The nanobody in this series covers a patch of a DUF2007 domain-containing protein from Bacillota, where a charged helix leads through a short loop into a beta strand, with lysines and hydrophobic side chains close together.

Target sequence: MFLFNKEDVYIGYSLEELSKVREILEKEGIKYIYKVINHSDTSKSILGSFGTKMDYEKQYIVSVKKNDYEKAKYLTNSVLHP

Starting binder: QVQLQESGGGLVQPGGSLRLSCAASGFTFSDYSMNWVRQAPGEGREWVSSISSFKGETYYADSVKGRFTIARDNVKNTLYLLMDSLKSDDTAVYYCARSEWYHNRDVSEFTSWGQGTQVTVSS

Predicted structure:
């Protein structure tokens, strides 16, 4: 059981993916929140293995109200997995 | 530690213009949608306008659409409300407010508020 009346529809490290998710939720008028978790203080560099950018220091989480979850999750999947 | 401080209110004649400012500190201003809310004497709080941190999209209550313009300066961490063609019905305390939720017009869910600035439209 969740302690909050919201559900996560996106968890990831890509600004491009985040932008796609935010764009479809904005277009569909779905109320959402967006959070950034900075992991740099625990800094095992995943980025050193995959490239020179520090994209994996920041985790992006997009959440919606519980009642919107099924619609929002469907929309999120459709833009991330075309 | 979130702090919001409104300024720029005052007395203005009907048809006049006014610019409100809201100085923000204690959070990453550019990451949040920001809102103007007003409260007329003896009334509840009414959502007025929002500006999204996503692509700078702007939204307005029908009562102010075409007369008010919301803007933000992410370098100065400042929110603005440009009010034109003011009417006596616009008399209210104007609040700057932060919402955790995007597309949120329910003022009961706003989490951080300024102290307000009085706007009075009177002849």

Numbering runs sequentially along each chain, not by an antibody scheme. The binder's CDR2 loop faces the target helix around R22, E23 and E26, while CDR3 lies along target K31 to Y34 and reaches K65. All structures and effects on binding described here are computed predictions, not laboratory measurements. Each variant is made from the best design so far, initially the starting binder.

Is the Y102W variant a gain, a loss or neutral for binding?

Prediction: A loss. Binder Y102 pairs its backbone with that of target Y32, hydrogen-bonds to R22, and rests against R22, Y32 and Y34. With tryptophan, the binder has no reliable placement. The larger ring may fit poorly beside the strand, and Y102 stays.

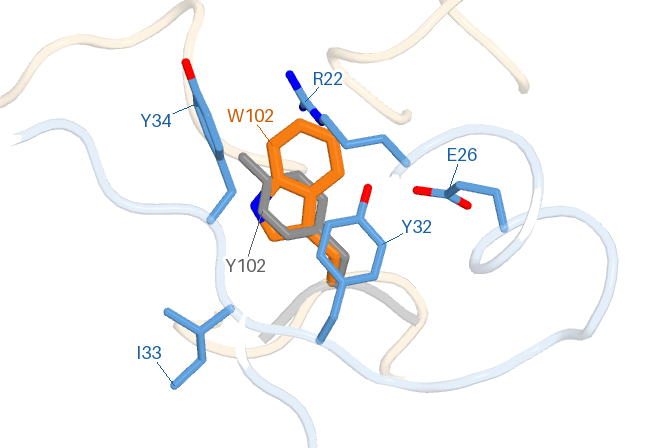
Y102W near target R22, Y32 and Y34, with the old side chain gray, the new one orange and target residues blue. In every panel, a dashed line is a polar contact in that particular model; a bond that most other predictions lack is treated as absent in the text.

If the binder carried S53Y, would its binding get stronger?

Prediction: No, it would weaken greatly. Binder S53 only grazes target R22, and the tyrosine variant yields no trustworthy complex. A lightly engaged residue can still sit in a tight space, and this one probably lacks room for a ring.

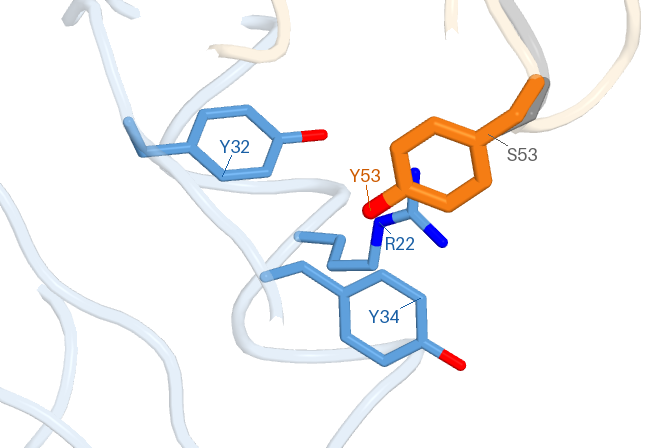
S53Y laid onto the earlier design's pose, beside target R22, Y32 and Y34.

How does the variant with S53Q and W101V bind compared with the best design so far?

Prediction: It binds more weakly. Binder W101 spreads across target K6, K31, Y32, I33, V64 and K65, a surface that valine seems too small to cover. Glutamine might also crowd the spot where S53 brushes target R22. The variant's position is uncertain, and neither replacement can be blamed alone.

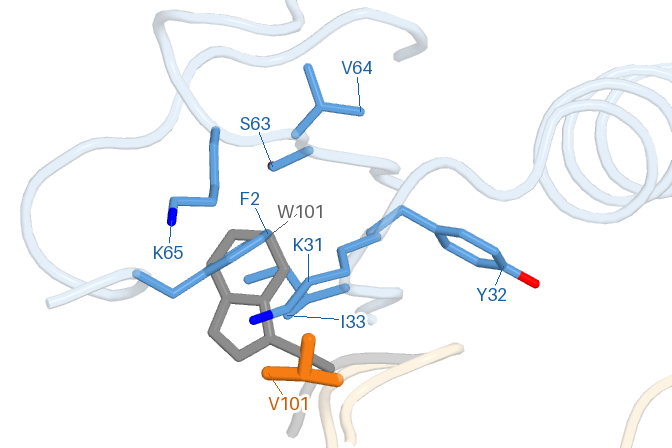
W101V among target K31, Y32, I33, V64 and K65.

Which binds more tightly, the variant with F54E and H103Y or the best design so far?

Prediction: The best design so far. Its F54 lies on target R22, E23 and E26, while its H103 hydrogen-bonds to E26 and touches G29. The variant cannot be placed with confidence. Glutamate may be repelled by the acidic helix residues, tyrosine may crowd the loop, or both.

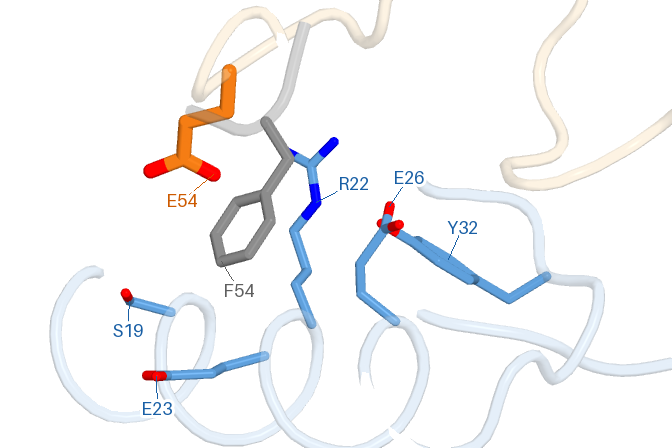
F54E overlaid on the earlier design's pose, near target R22, E23 and E26.

Does H103N leave binding unchanged?

Prediction: No, binding goes up. Binder N103 gives up the histidine's hydrogen bond to target E26 and bonds instead to the backbone of L25 and I30, nestling against E26, G29, I30 and Y32. A compact amide appears to suit the backbone groups exposed where the helix ends. H103N is carried forward.

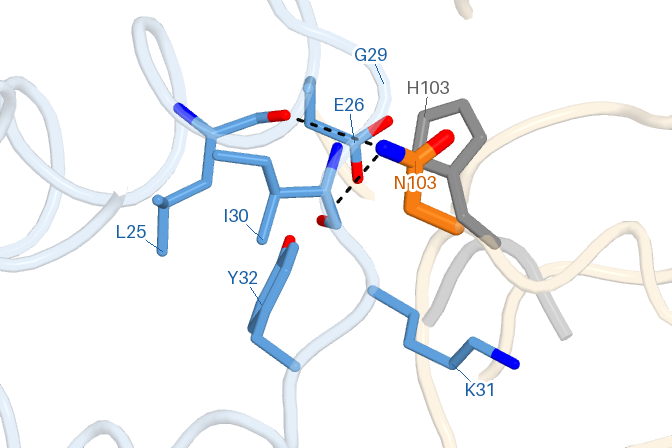
H103N beside target L25, E26, G29, I30 and Y32.

With N103 in place, does Y102W count as a gain, a loss or neutral?

Prediction: A large loss. Here binder Y102 pairs with the backbone of target Y32 and leans on Y32 and Y34. Tryptophan again leaves the complex poorly defined. Losing in both backgrounds suggests that the trouble lies in its own size or shape.

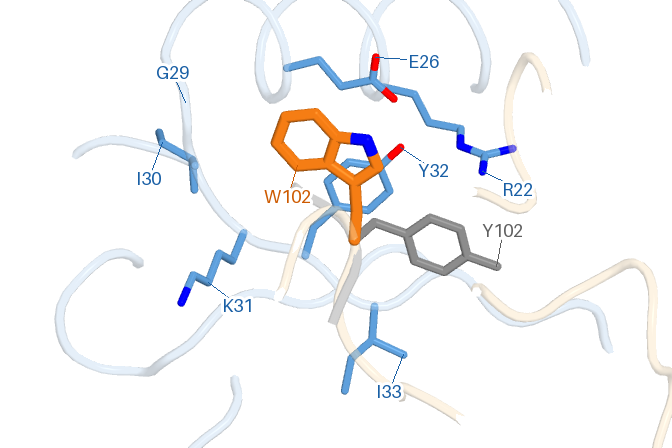
Y102W near target R22, K31, Y32 and I33.

Would E109R make the binder hold the target more strongly?

Prediction: No, binding would be much weaker. Binder E109 forms salt bridges with target K31 and K65. Arginine would put a positive charge against those lysines, the likely reason that no dependable binding arrangement emerges.

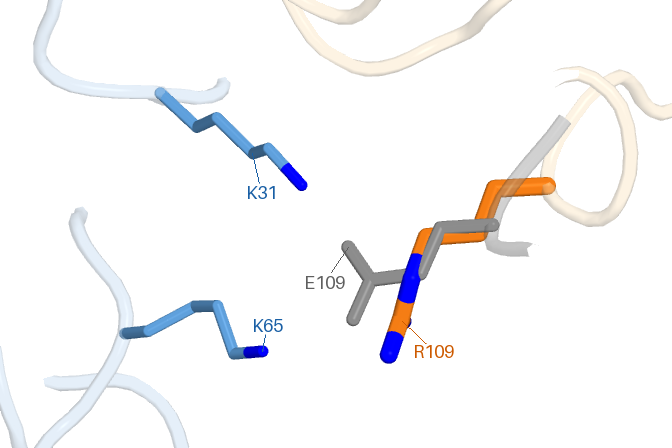
E109R with target K31 and K65.

How does the F54I variant bind relative to the best design so far?

Prediction: More weakly. Binder F54 covers target S19, R22, E23 and E26, whereas isoleucine reaches only R22. Binder K55 gains contact with target E23, apparently too little to compensate. A flat ring seems to cover this helix face better than a branched chain.

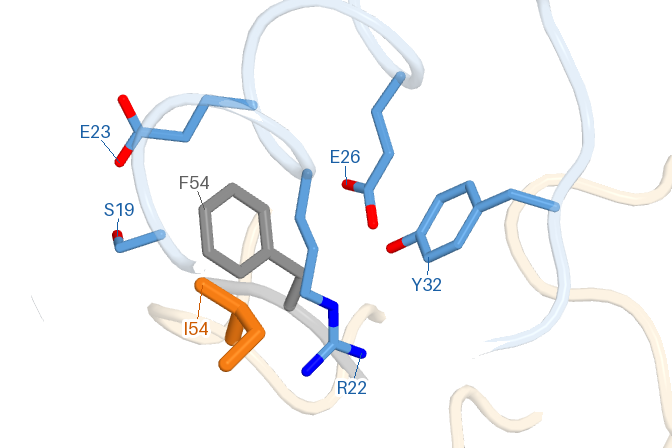
F54I against target S19, R22, E23 and E26.

Between the variant with S53T and Y59N and the best design so far, which binds more tightly?

Prediction: Neither; they look equivalent. Binder T53 hydrogen-bonds to target R22, which serine only skims, while N59 loses the tyrosine's faint contact with target E26. The effects may be small or may cancel. Neither replacement is kept.

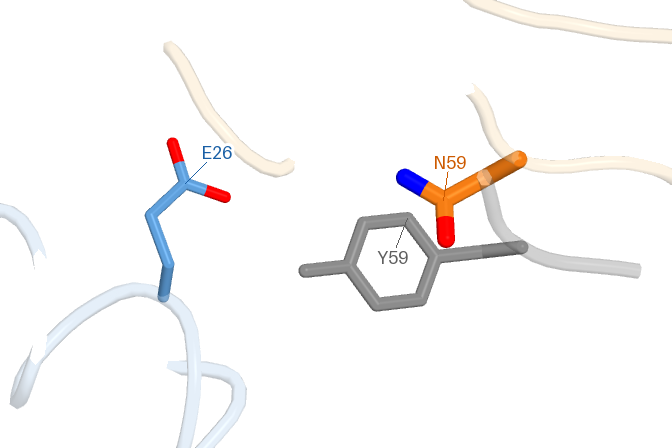
Y59N near target E26.

Is binding unchanged by Y59D?

Prediction: Yes, essentially unchanged. Binder Y59 hardly reaches target E26 in this design, and aspartate makes no lasting contact. It presumably sits too far from E26 for the like charges to matter. Y59 stays.

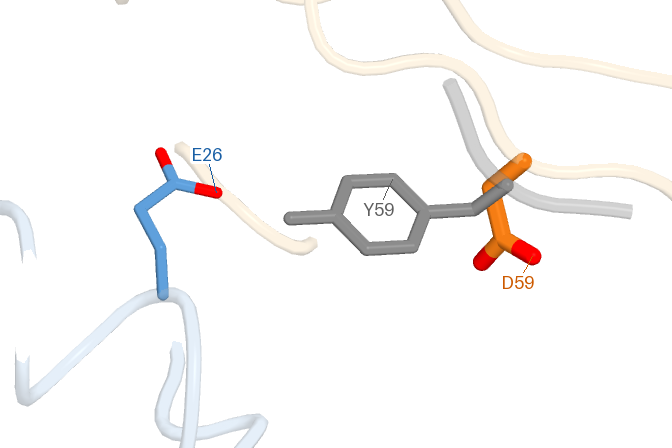
Y59D near target E26.

Should N104D be labelled a gain, a loss or neutral?

Prediction: Neutral. Binder N104 lies against target K31 and hydrogen-bonds to it; aspartate keeps the contact and forms a salt bridge. An ion pair need not improve on a hydrogen bond, perhaps because a charged group costs more to pull out of water. N104 stays.

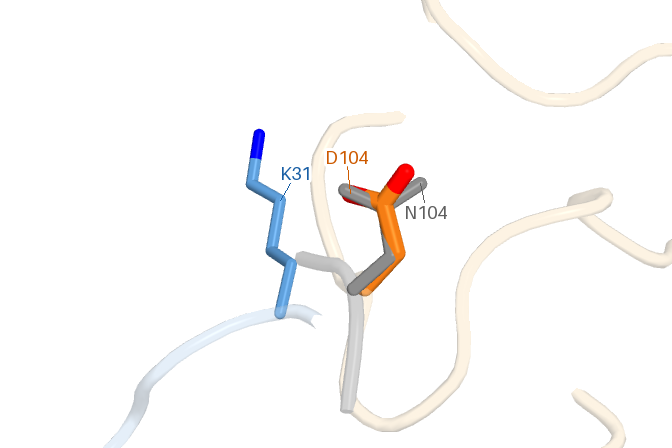
N104D beside target K31.

If the binder carried W101R, would it bind more strongly?

Prediction: No, it would weaken sharply. Binder W101 rests on target Y32, I33 and V64, among K6, K31 and K65. Arginine leaves no convincing complex, plausibly because it removes the broad ring and brings positive charge among the lysines.

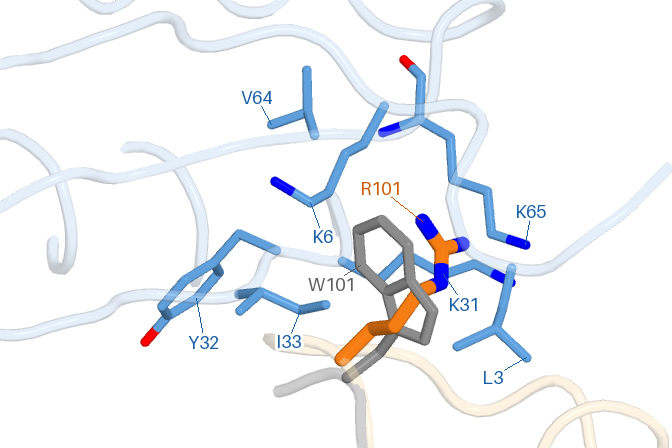
W101R laid onto the earlier design's pose, with target K6, K31, I33 and K65.

How does the F54V variant compare with the best design so far?

Prediction: It binds far more weakly. The binder loses the ring that spans target S19, R22, E23 and E26, and its placement becomes unreliable. Valine is shorter than isoleucine and fares worse, consistent with a need for reach and surface area here.

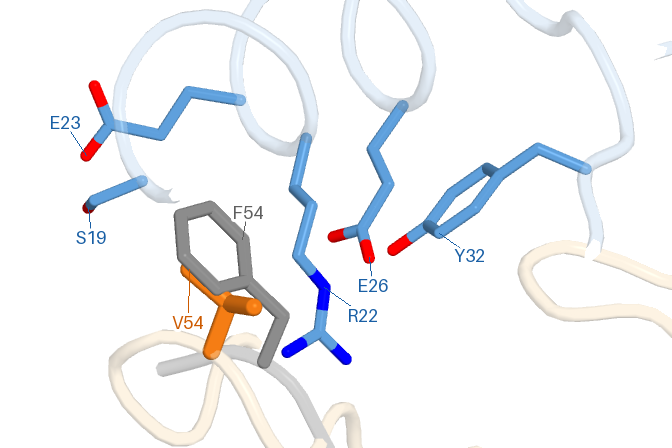
F54V near target S19, R22, E23 and E26.

Which is the tighter binder, the variant with E57S and E109D or the best design so far?

Prediction: The variant. Binder D109 retains the salt bridges to target K31 and K65, and binder D106 gains one to K31. S57 lightly touches target E26, where E57 has no stable contact. The shorter acid may draw CDR3 toward the lysines, and serine may ease repulsion near E26, but their contributions cannot be separated. Both replacements are carried forward.

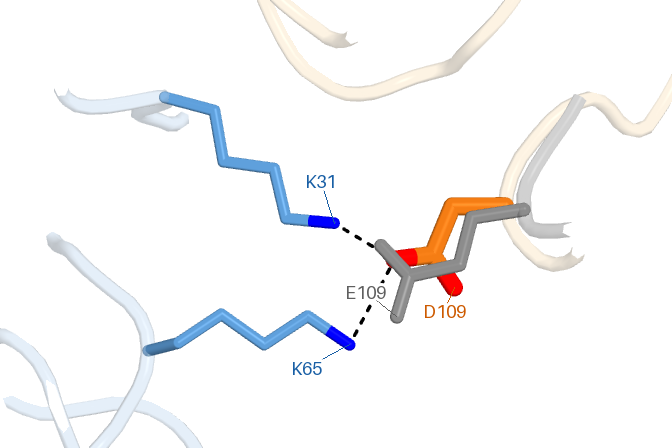
E109D with target K31 and K65.

Does E100D leave binding as it is?

Prediction: Yes, about the same. Either acid at binder position 100 merely brushes target I33, so shortening the side chain seems to alter little at the interface. E100 stays.

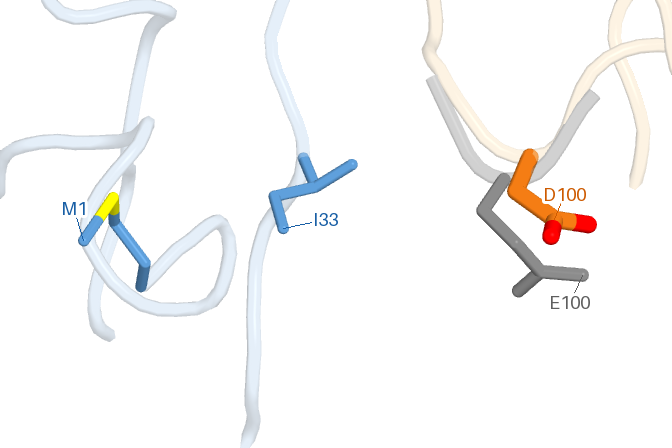
E100D near target M1 and I33.

Is W101E a gain, a loss or neutral for binding?

Prediction: A large loss. Binder W101 covers target K31, Y32, I33, V64 and K65, and with glutamate no well-defined complex appears. Although an acid could pair with the lysines, both charges now fare badly here, suggesting that the ring's packing surface is what counts.

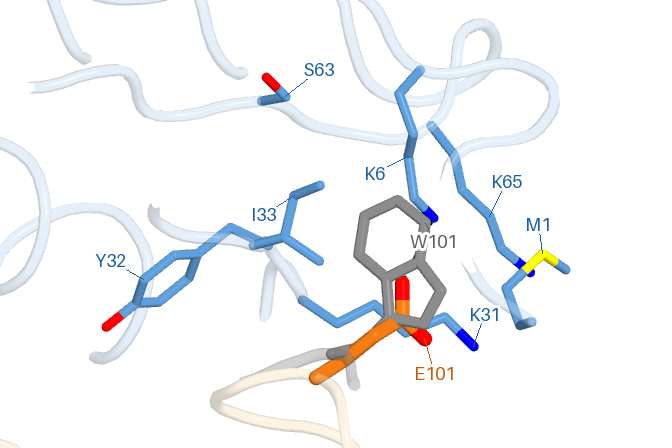
W101E among target K6, K31, Y32, I33 and K65.

Would binding get stronger if the binder carried Y102H?

Prediction: Yes, it would. Binder H102 keeps the backbone hydrogen bond and packing with target Y32 but lets go of Y34, while binder S53 gains a hydrogen bond to target R22. The smaller ring may let neighboring groups settle, which also fits the losses with bulkier tryptophan. Y102H is carried forward.

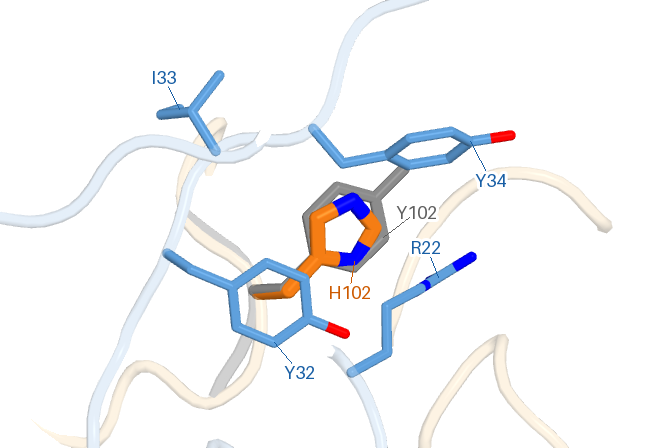
Y102H beside target R22, Y32, I33 and Y34.

How does the variant with S53D and W101Y bind next to the best design so far?

Prediction: About equally well. Binder D53 turns the hydrogen bond with target R22 into a salt bridge, and binder H102 also bonds to R22. Y101 keeps contact with target K31, Y32, I33 and K65, trading V64 for K6. Another aromatic ring thus seems workable, though the aspartate could be masking a cost. Neither replacement is kept.

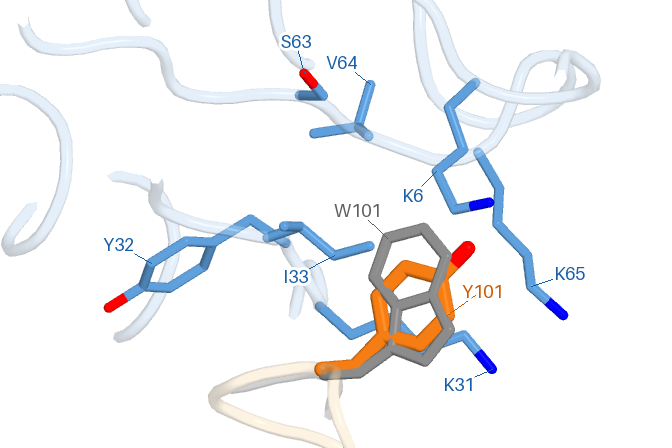
W101Y among target K6, K31, Y32, I33, V64 and K65.

The best design overall carries E57S, Y102H, H103N and E109D. It is predicted to bind far better than the starting binder, and its interface is modelled with confidence.

Final binder: QVQLQESGGGLVQPGGSLRLSCAASGFTFSDYSMNWVRQAPGEGREWVSSISSFKGSTYYADSVKGRFTIARDNVKNTLYLLMDSLKSDDTAVYYCARSEWHNNRDVSDFTSWGQGTQVTVSS

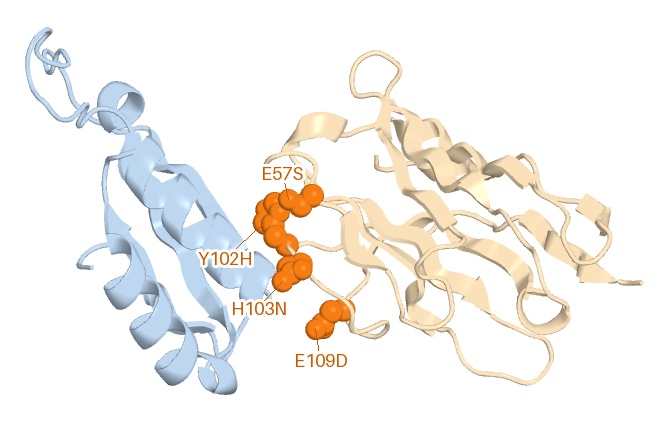
The whole final complex, with the target pale blue, the binder pale orange and side chains that differ from the start as orange spheres.

Against this target, the predictions favor aromatic side chains at binder positions 54 and 101: phenylalanine on the target helix, and tryptophan, or possibly tyrosine, on the patch around target I33 and K65. Between these patches they favor compact polar residues. Histidine at binder 102 preserves the backbone pairing with target Y32, asparagine at 103 reaches the backbone of target I30, and a small polar residue at 53 meets target R22. Target K31 and K65 call for acidic partners, supplied by binder D106 and D109, with D109 favored in combination with S57. Binder positions 59, 100 and 104 tolerate the replacements tried without a predicted gain.

The predictions disfavor tyrosine at binder position 53 and tryptophan at 102, probably for their bulk. They also argue against branched aliphatic side chains at 54, a charge of either sign at 101, and a positive charge at 109 facing the target's lysines.